# Shaping an antibody against NosZ

The target is a putative nitrous-oxide reductase, NosZ, from Nitrososphaerota.

Target sequence: MYMKKKRYEERQRSSRITRKRIITYGIIATAVSLISYLGYNAMIPVNGTTPVLGAPANHFIKATHSSSSGYTWVSIASAKVKGIRNTGGNVINPDYAFNKGELETFHVINEDYTTKSNHNFNIDEFNVHTKDLAYYESQTITFVADKTGTFEYYCTIHPEMKGEIVID

Its site combines strand residues, including His65, Glu152, Tyr154 and Lys162, with loop residues such as Ser67, Ser68 and the stretch from Thr156 to Glu160.

The binder is an antibody Fv, which starts as: VH: EVQLVESGGGLVQPGGSLRLSCAASEFTISSNWMSWVRQAPGKGLEWVSVISNSGNTFYADSVKGRFTISRDSSKNTLYLQMNSLRAEDTAVYYCARTKKGSYFDYWGQGTLVTVSS VL: DIQMTQPPSPLFASVGDRVTITCRASQSNYKHFAWYQQKPGKAPKLLIYKASKLQSGVPSRFSGSGSETEFTLTISSLQPDDFATYYCQQLYNGKYTFGQGTKVEIK

Predicted starting complex, target first:
């Protein structure tokens, strides 16, 4: 009698532990599936349908205005960024040079304090289109430089806010 | 060689309308920034309008709301629709290709628009 | 609004002279300037873009320079073909603005 009761209690405890493991594995599998789905979609560039492997080159560009310079794009100078510099050493309406197949990420911010106009950033050939960014808004867009040639990035609102992208 | 040929100029009464055309050869209008620039008789140059290679349009304040720049890719032709014309719109109108969206690198020979009673 | 001021016409010069035309902008900080030549009854011709870059097919006696709000077209040795009207131009604050023009005439 004692031995049969002890085995019954052990089976009941074992059955509860098995159910808790099944529920735990179900939660873990759901979390892993969700993380995998989000990670997969985050790797898709705006001009593609599938993820692209590799670390992107990061480019930080600002929409600006002043009474002395007017509307301009501004970037920190680097090896891939060329053009006329302002007094702070930053490049005005920068020209970019990329290699074919590179993954490029633009971090676009509207820093137009003086007019607080909306600004947007566009490269038609690569399906790069930000929304209209209000003052202090930013947007990050990633594309693959999958075509060679000379291309233009631009703002739809201000014709002087443009530059060139050369892809070799 | 690049050629731009304007047409459609003529005499028109104040408040009237006129449509200018600019036919291009040796390059594609829709792949370039294209502009209208005018010059009143004996006067300097005045920018009128530009259309970007992406189809975005920009206008001088003096013509905004009255003039419309457009293009027809199938005819490789740029247009300027001018409405509510005024005496001060009297000028030779040039069609110009707009290098880097900023500089007028090729010009047509112009078409004269005269707005007079 | 932007005002582009050139020397008043006419500017008298002789063949062989060094001719300098200065264009003053009321505002400009990124130095995107162009210079055009126009002869009577003809369309303008682009000479200089980006303040200092020579357009293809333009003789090397033409040069452009400038800083801040003053931009200069220089003809190093004036030729008979160079008697014409010269315009400066920039794109600033959503507007393409020309100077009033400077006519170079024979002395």
């Amino acid at each position: 009698m004692y031995m049969k009761k002890k085995r019954y209690e052990e089976r009941q405890r074992s059955s509860r532990i098995t159910r808790k493991r099944i529920i735990t594995y179900g939660i873990i599998a759901t979390a892993v599936s969700l993380i995998s789905y989000l990670g997969y979609n985050a790797m898709i560039p705006v001009n593609g349908t599938t993820p692209v492997l590799g670390a992107p080159a990061n480019h930080f560009i600002k929409a600006t205005h002043s009474s002395s310079s007017g509307y301009t794009w501004v970037s920190i100078a680097s090896a891939k960024v060329k053009g006329i510099r302002n007094t702070g050493g930053n490049v005005i309406n920068p020209d970019y040079a990329f290699n074919k197949g590179e993954l490029e990420t633009f971090h676009v911010i509207n820093e137009d304090y003086t007019t607080k106009s909306n600004h947007n950033f566009n490269i038609d050939e690569f399906n790069v289109h930000t929304k209209d960014l209000a003052y202090y808004e930013s947007q990050t867009i990633t594309f693959v430089a999958d075509k060679t040639g000379t291309f233009e990035y631009y703002c739809t609102i201000h014709p002087e806010m443009k530059g060139e992208i050369v892809i070799d | 060689e690049v050629q731009l040929v304007e047409s459609g100029g003529g005499l028109v009464q104040p408040g009237g309308s006129l449509r200018l055309s600019c036919a291009a050869s040796e390059f594609t209008i829709s792949s370039n920034w294209m502009s209208w620039v005018r010059q009143a008789p004996g006067k300097g140059l005045e920018w009128v309008s530009v259309i970007s290679n992406s189809g975005n349009t920009f206008y001088a304040d003096s013509v905004k709301g009255r003039f419309t720049i457009s293009r027809d890719s199938s005819k490789n032709t740029l247009y300027l629709q001018m409405n509510s014309l005024r005496a001060e719109d009297t000028a030779v109108y040039y069609c110009a290709r707009t290098k880097k969206g900023s500089y007028f690198d090729y010009w047509g020979q112009g078409t004269l628009v005269t707005v007079s009673s | 609004d932007i005002q582009m001021t050139q020397p008043p016409s006419p500017l008298f010069a002789s063949v062989g002279d060094r001719v300098t035309i200065t264009c003053r902008a009321s505002q400009s900080n990124y130095k995107h300037f162009a210079w055009y030549q126009q002869k009577p009854g003809k369309a303008p011709k682009l000479l200089i873009y980006k303040a200092s870059k020579l357009q293809s097919g333009v003789p090397s006696r033409f040069s452009g320079s400038g800083s801040e709000t003053e931009f200069t077209l220089t003809i190093s040795s004036l030729q008979p073909d160079d008697f014409a009207t010269y315009y400066c131009q920039q794109l600033y604050n959503g507007k393409y603005t020309f100077g009033q023009g400077t006519k170079v005439e024979i002395k």

Binder residues are marked heavy or light, and all others belong to the target. Numbering is sequential along each chain. Every structure and every effect on binding here is a computer prediction, not a measurement. Each variant is made from, and compared with, the best design so far, called the reference.

## 1. Heavy G101S

Problem: Can a glycine in CDR-H3 take on a small polar side chain?

Solution: Heavy G101S is predicted to be deleterious. Heavy Gly101 only grazes Lys162, yet with serine the antibody has no reliable placement. The loop may need glycine's flexibility or small size.

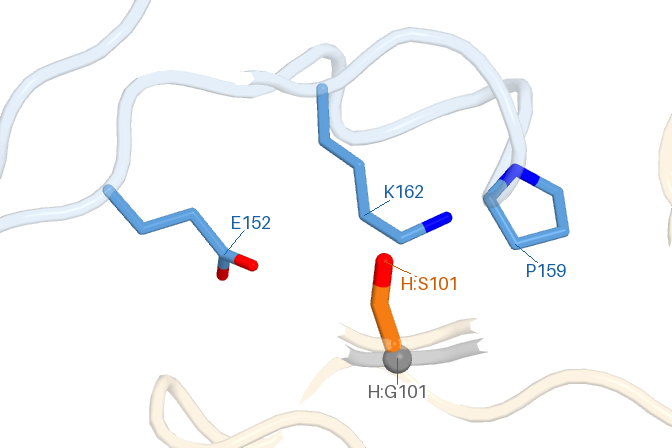
Heavy G101S overlaid on the reference pose near Pro159 and Lys162, with the old side chain gray, the new one orange and target residues blue. Dashes in these pictures mark polar contacts in a single prediction; a bond that most other predictions lack is treated as absent in the text.

## 2. Light Y30L and Y96R

Problem: What happens when tyrosines in CDR-L1 and CDR-L3 become leucine and arginine?

Solution: The pair is inferior by the score. Light Tyr30 brushes Ile84 and light Tyr96 brushes Pro159. These faint contacts do not explain why the variant's pose is uncertain.

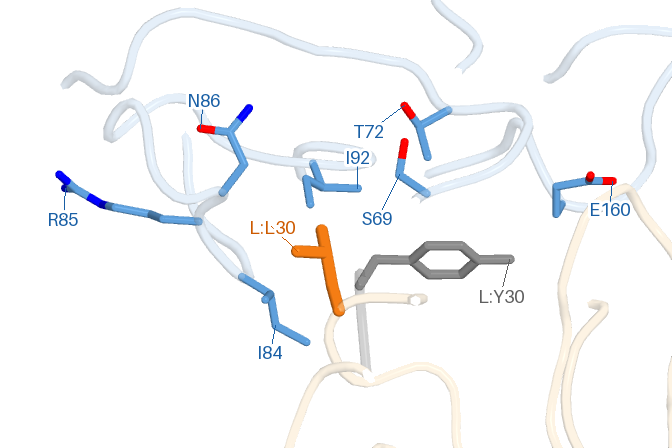
Light Y30L overlaid on the reference pose near Ser69, Ile84 and Ile92.

## 3. Heavy G101A and light S28D

Problem: How does a methyl group in CDR-H3 fare alongside an acid in CDR-L1?

Solution: These mutations are predicted to be deleterious. Heavy Gly101 and light Ser28 sit just within reach of Lys162 and Ser68, respectively, and the variant docks unconvincingly. Losing glycine may again matter, though the acid could contribute.

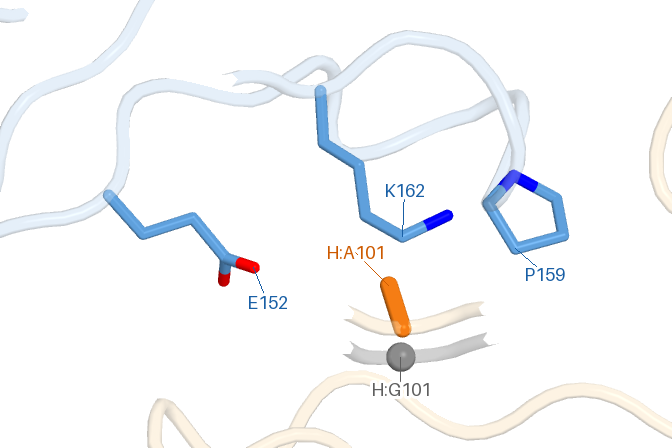
Heavy G101A overlaid on the reference pose near Glu152, Pro159 and Lys162.

## 4. Light L91Y and Y96L

Problem: Can a leucine and a tyrosine in CDR-L3 trade places?

Solution: By the score, the swap is inferior. Light Leu91 rests against Pro159 and Glu160, with light Tyr96 at the edge of Pro159. No dependable pose remains, perhaps because a ring is too bulky for the leucine's place.

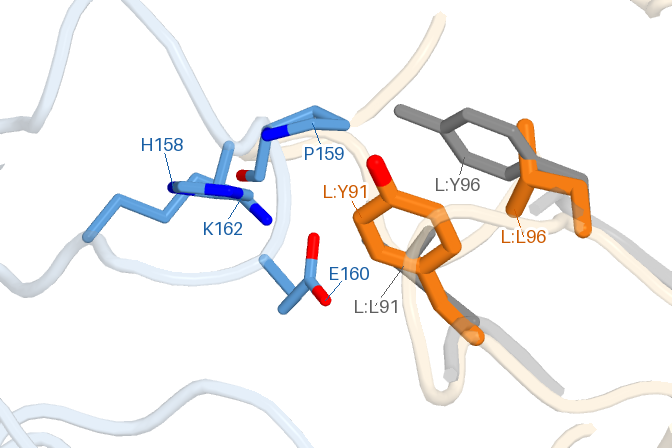
Light L91Y and Y96L overlaid on the reference pose near Pro159 and Glu160.

## 5. Heavy G101D and S102A

Problem: What if CDR-H3 gains an acid and loses a hydroxyl?

Solution: The predicted effect is deleterious. Alanine cannot reproduce a hydroxyl's hydrogen bonding, and heavy Ser102 bonds to Lys162. Heavy Asp101 could in principle pair with that lysine, but no trustworthy complex emerges.

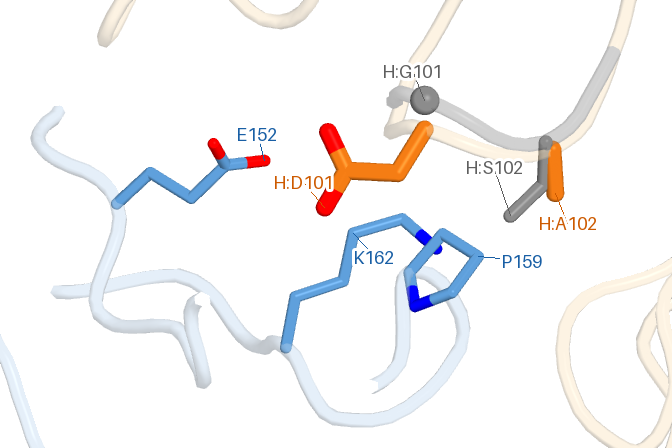
Heavy G101D and S102A overlaid on the reference pose near Glu152 and Lys162.

## 6. Light Y30F and L91G

Problem: What does trimming side chains in CDR-L1 and CDR-L3 do?

Solution: This variant is inferior by the score. Light Tyr30, near Ile84, loses only a hydroxyl, while light Leu91 loses the whole side chain facing Pro159 and Glu160. The latter seems likelier to unsettle the pose, but neither is tested alone.

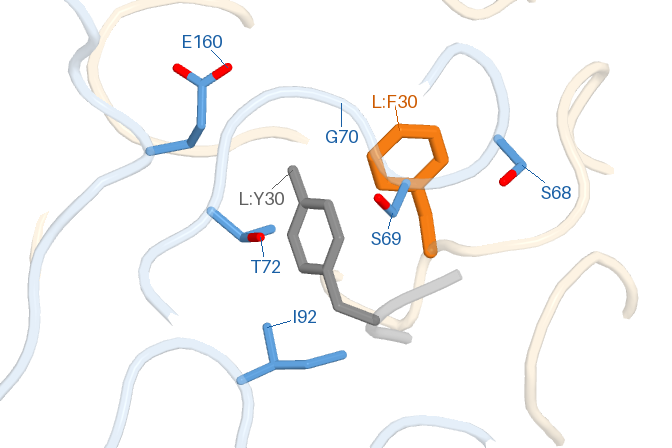
Light Y30F overlaid on the reference pose near Ser69, Thr72 and Ile92.

## 7. Light L91D and Y96S

Problem: Do smaller, polar residues suit CDR-L3?

Solution: They are predicted to be deleterious, so the starting design remains the reference. The variant cannot be placed with confidence. Light Asp91 puts a charge where leucine meets Pro159 and Glu160, plausibly trading nonpolar contact for repulsion.

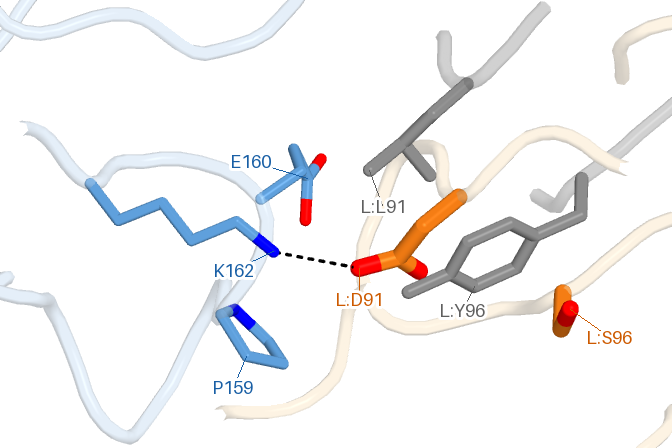
Light L91D and Y96S with Pro159, Glu160 and Lys162.

## 8. Heavy F58L

Problem: What follows when an aromatic residue in CDR-H2 shrinks to leucine?

Solution: Heavy F58L is predicted to be strongly beneficial and joins the reference. The phenylalanine lies against Thr156, Ile157 and Pro159, whereas leucine keeps only Pro159, and the pose shifts. Heavy Trp33 now meets Tyr154 and Thr156, and heavy Ser52 hydrogen-bonds to the Thr156 backbone.

In exchange, heavy Ser54 loses its hydrogen bonds to Asp124 and Tyr154, and heavy Lys100 its salt bridge to Glu164. The smaller side chain may let its neighbours settle better around the target loop.

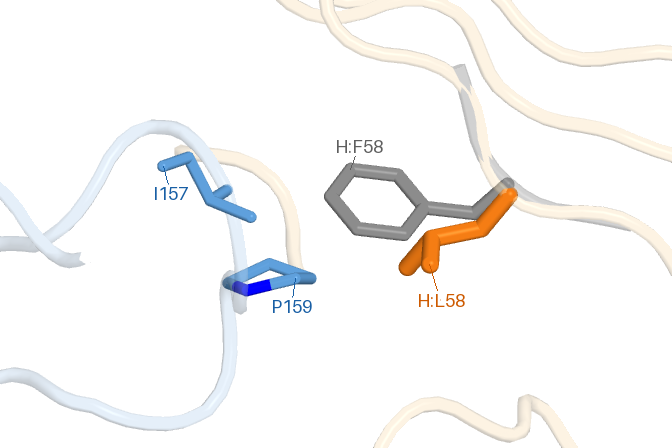
Heavy F58L beside Ile157 and Pro159, with the earlier binder overlaid on the new pose.

## 9. Heavy S52E and N56D

Problem: How does CDR-H2 respond to two acids?

Solution: The result is far inferior by the score. Heavy Ser52 and heavy Asn56 both hydrogen-bond to Thr156, and the latter also contacts Ile157. The variant lacks a credible pose, possibly because burying carboxylates against these uncharged residues is costly.

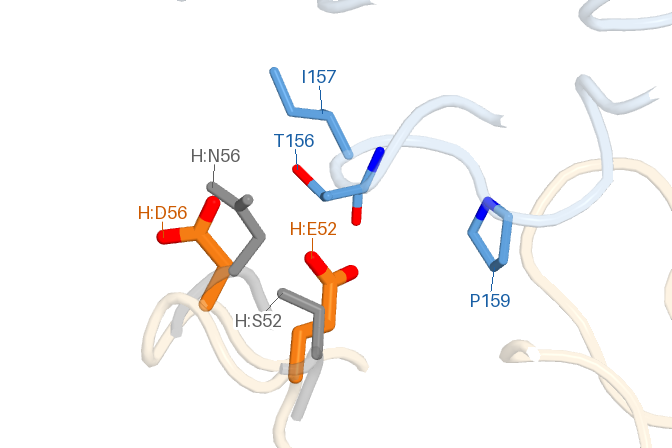
Heavy S52E and N56D with Thr156, Ile157 and Pro159.

## 10. Light L91E and Y92L

Problem: Can glutamate and leucine serve side by side in CDR-L3?

Solution: Together they are predicted to be strongly deleterious. Leucine lacks the hydroxyl of light Tyr92, which bonds to the Ser68 backbone, and light Glu91 again brings an acid to the position facing Glu160. Either could account for the uncertain docking.

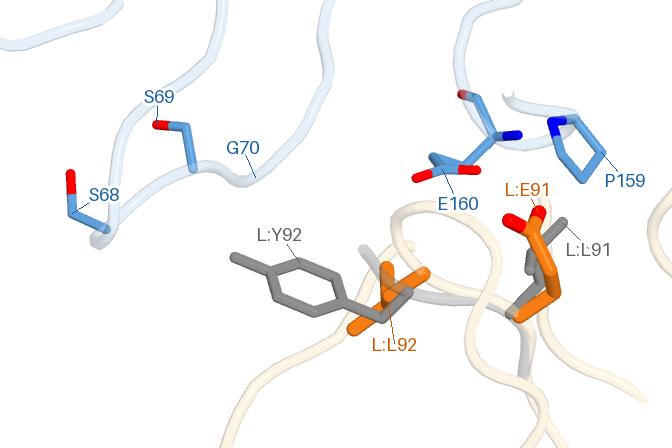
Light L91E and Y92L overlaid on the reference pose near Ser68, Pro159 and Glu160.

## 11. Heavy G101E and light G94A

Problem: What if glycines in both CDR3 loops acquire side chains?

Solution: By the score, this is far inferior. Heavy Gly101 skims Pro159, and the backbone of light Gly94 hydrogen-bonds to Glu160. Side chains may crowd or reshape either loop, and no clear binding mode is predicted.

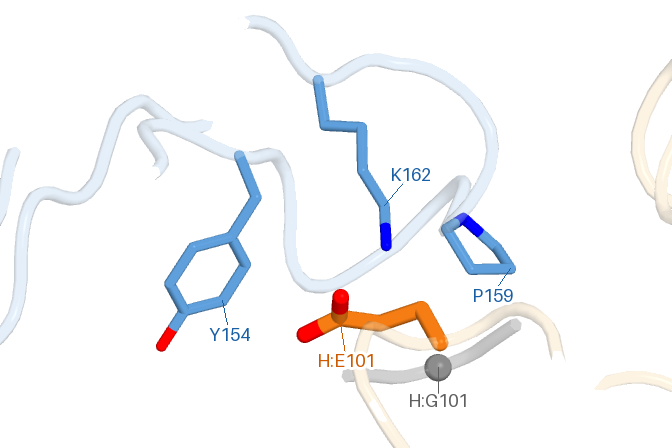
Heavy G101E overlaid on the reference pose near Tyr154, Pro159 and Lys162.

## 12. Heavy N56H and light Y92F

Problem: How does histidine in CDR-H2 combine with phenylalanine in CDR-L3?

Solution: The combination is predicted to be beneficial, and both mutations carry forward. Heavy His56 keeps the bond to Thr156 and the contact with Ile157, and adds a hydrogen bond to Asp132. Light Phe92 gives up the Ser68 backbone bond and lies against Ser69 and Gly70.

Elsewhere, heavy Ser54 loses a bond to Thr156 and heavy Leu58 its packing against Pro159. The gain could come from histidine's polar ring, phenylalanine's fit over small residues, or both.

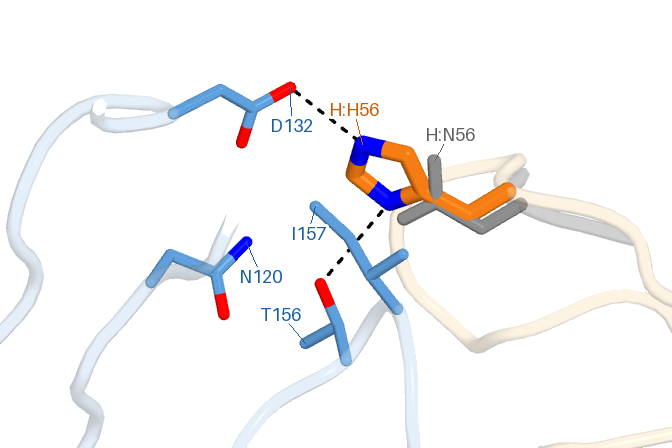
Heavy N56H with Asn120, Asp132, Thr156 and Ile157.

## 13. Heavy S52N

Problem: Can an amide stand in for a hydroxyl in CDR-H2?

Solution: Heavy S52N is predicted to be strongly deleterious. In this reference, heavy Ser52 simply rests on Thr156. Asparagine bonds to that residue's backbone, and new contacts appear elsewhere, including heavy Leu58 with Pro159. However, heavy His56 loses Asp132 and light Asn93 loses Gly70. The larger side chain may displace interactions worth more than those it creates.

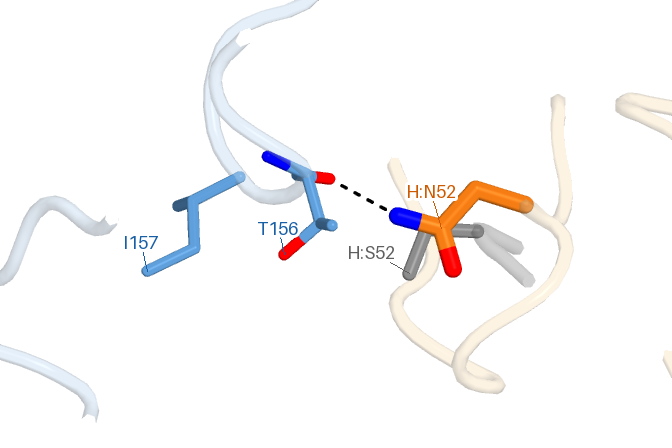
Heavy S52N with Thr156 and Ile157.

## 14. Heavy W33F and S102T

Problem: What comes of a smaller ring in CDR-H1 and an extra methyl in CDR-H3?

Solution: This variant is superior by the score and becomes the reference. Heavy Phe33 covers Tyr154, Thr156 and Pro159 as tryptophan does, and heavy Thr102 retains the bond to Lys162. Farther off, light Gln27 bonds to the Ser67 backbone and light Tyr30 settles against Ile84. That suggests a subtly better overall fit, which cannot be assigned to either mutation.

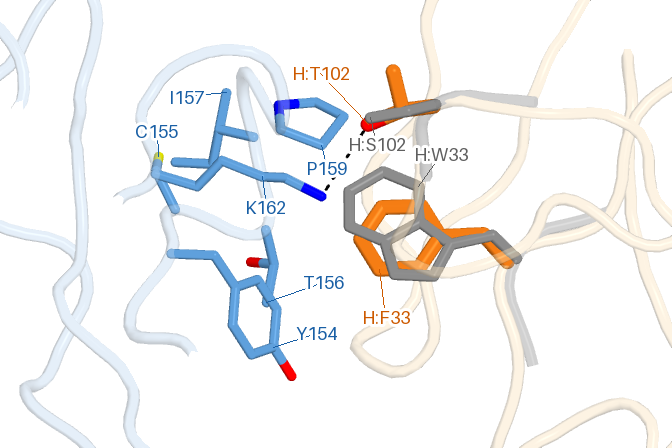
Heavy W33F and S102T with Tyr154, Thr156, Pro159 and Lys162.

## 15. Heavy G101Y and light G94R

Problem: What do large side chains do at the two CDR3 glycines?

Solution: Their predicted effect is strongly deleterious. Heavy Tyr101 bonds to Asp124 and contacts Tyr154, where glycine only skims Pro159. Light Arg94 keeps the backbone bond to Glu160 and reaches Tyr71 and His158. Light Asn93 trades Gly70 for Tyr71, and light Lys50 loses its salt bridge to Glu152. That loss, or loop strain, may outweigh the additions.

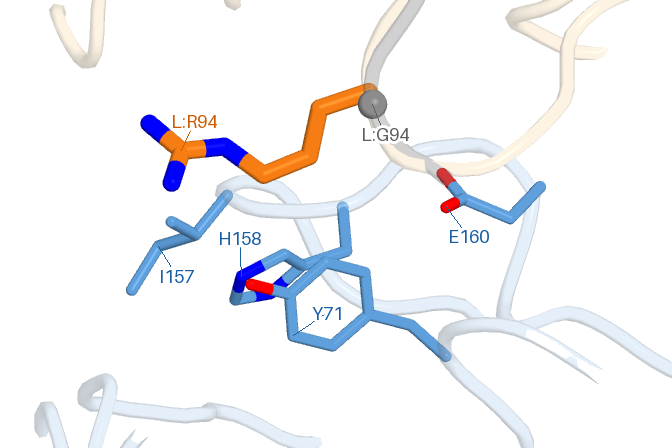
Light G94R with Tyr71, Ile157, His158 and Glu160.

## What this target wants

The best design carries heavy W33F, N56H, F58L and S102T with light Y92F. It is far superior to the start by the score, and its interface is predicted with confidence.

Final sequence: VH: EVQLVESGGGLVQPGGSLRLSCAASEFTISSNFMSWVRQAPGKGLEWVSVISNSGHTLYADSVKGRFTISRDSSKNTLYLQMNSLRAEDTAVYYCARTKKGTYFDYWGQGTLVTVSS VL: DIQMTQPPSPLFASVGDRVTITCRASQSNYKHFAWYQQKPGKAPKLLIYKASKLQSGVPSRFSGSGSETEFTLTISSLQPDDFATYYCQQLFNGKYTFGQGTKVEIK

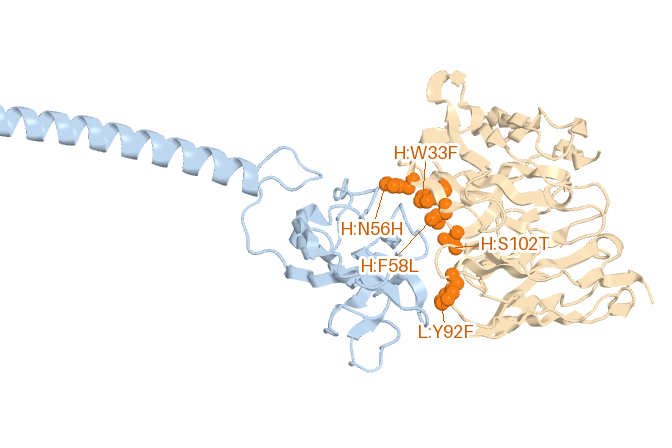
The final complex, with the target pale blue, the binder pale orange and the mutated side chains as orange spheres.

The predictions favor moderately sized hydrophobic residues around Pro159: heavy Phe33, light Leu91 and heavy Leu58, the only improvement traced to a single mutation. Beside Thr156, they favor a small heavy Ser52 and a polar ring, heavy His56, that also reaches Asp132.

Around this core, the modelled interface uses the hydroxyl-bearing heavy Thr102 at Lys162, light Phe92 over Ser69 and Gly70, and the backbones of light Asn93 and light Gly94 at Glu160. Positive charges meet the target's acids, with light Lys31 at Asp95 and light Lys50 at Glu152 and Glu164.

The predictions disfavor every tested variant that replaces heavy Gly101, heavy Ser52, light Leu91 or light Gly94, or adds an acid, although most of these changes come in pairs. Overall, they favor modest adjustments of fit over added bulk, even when that bulk makes new contacts.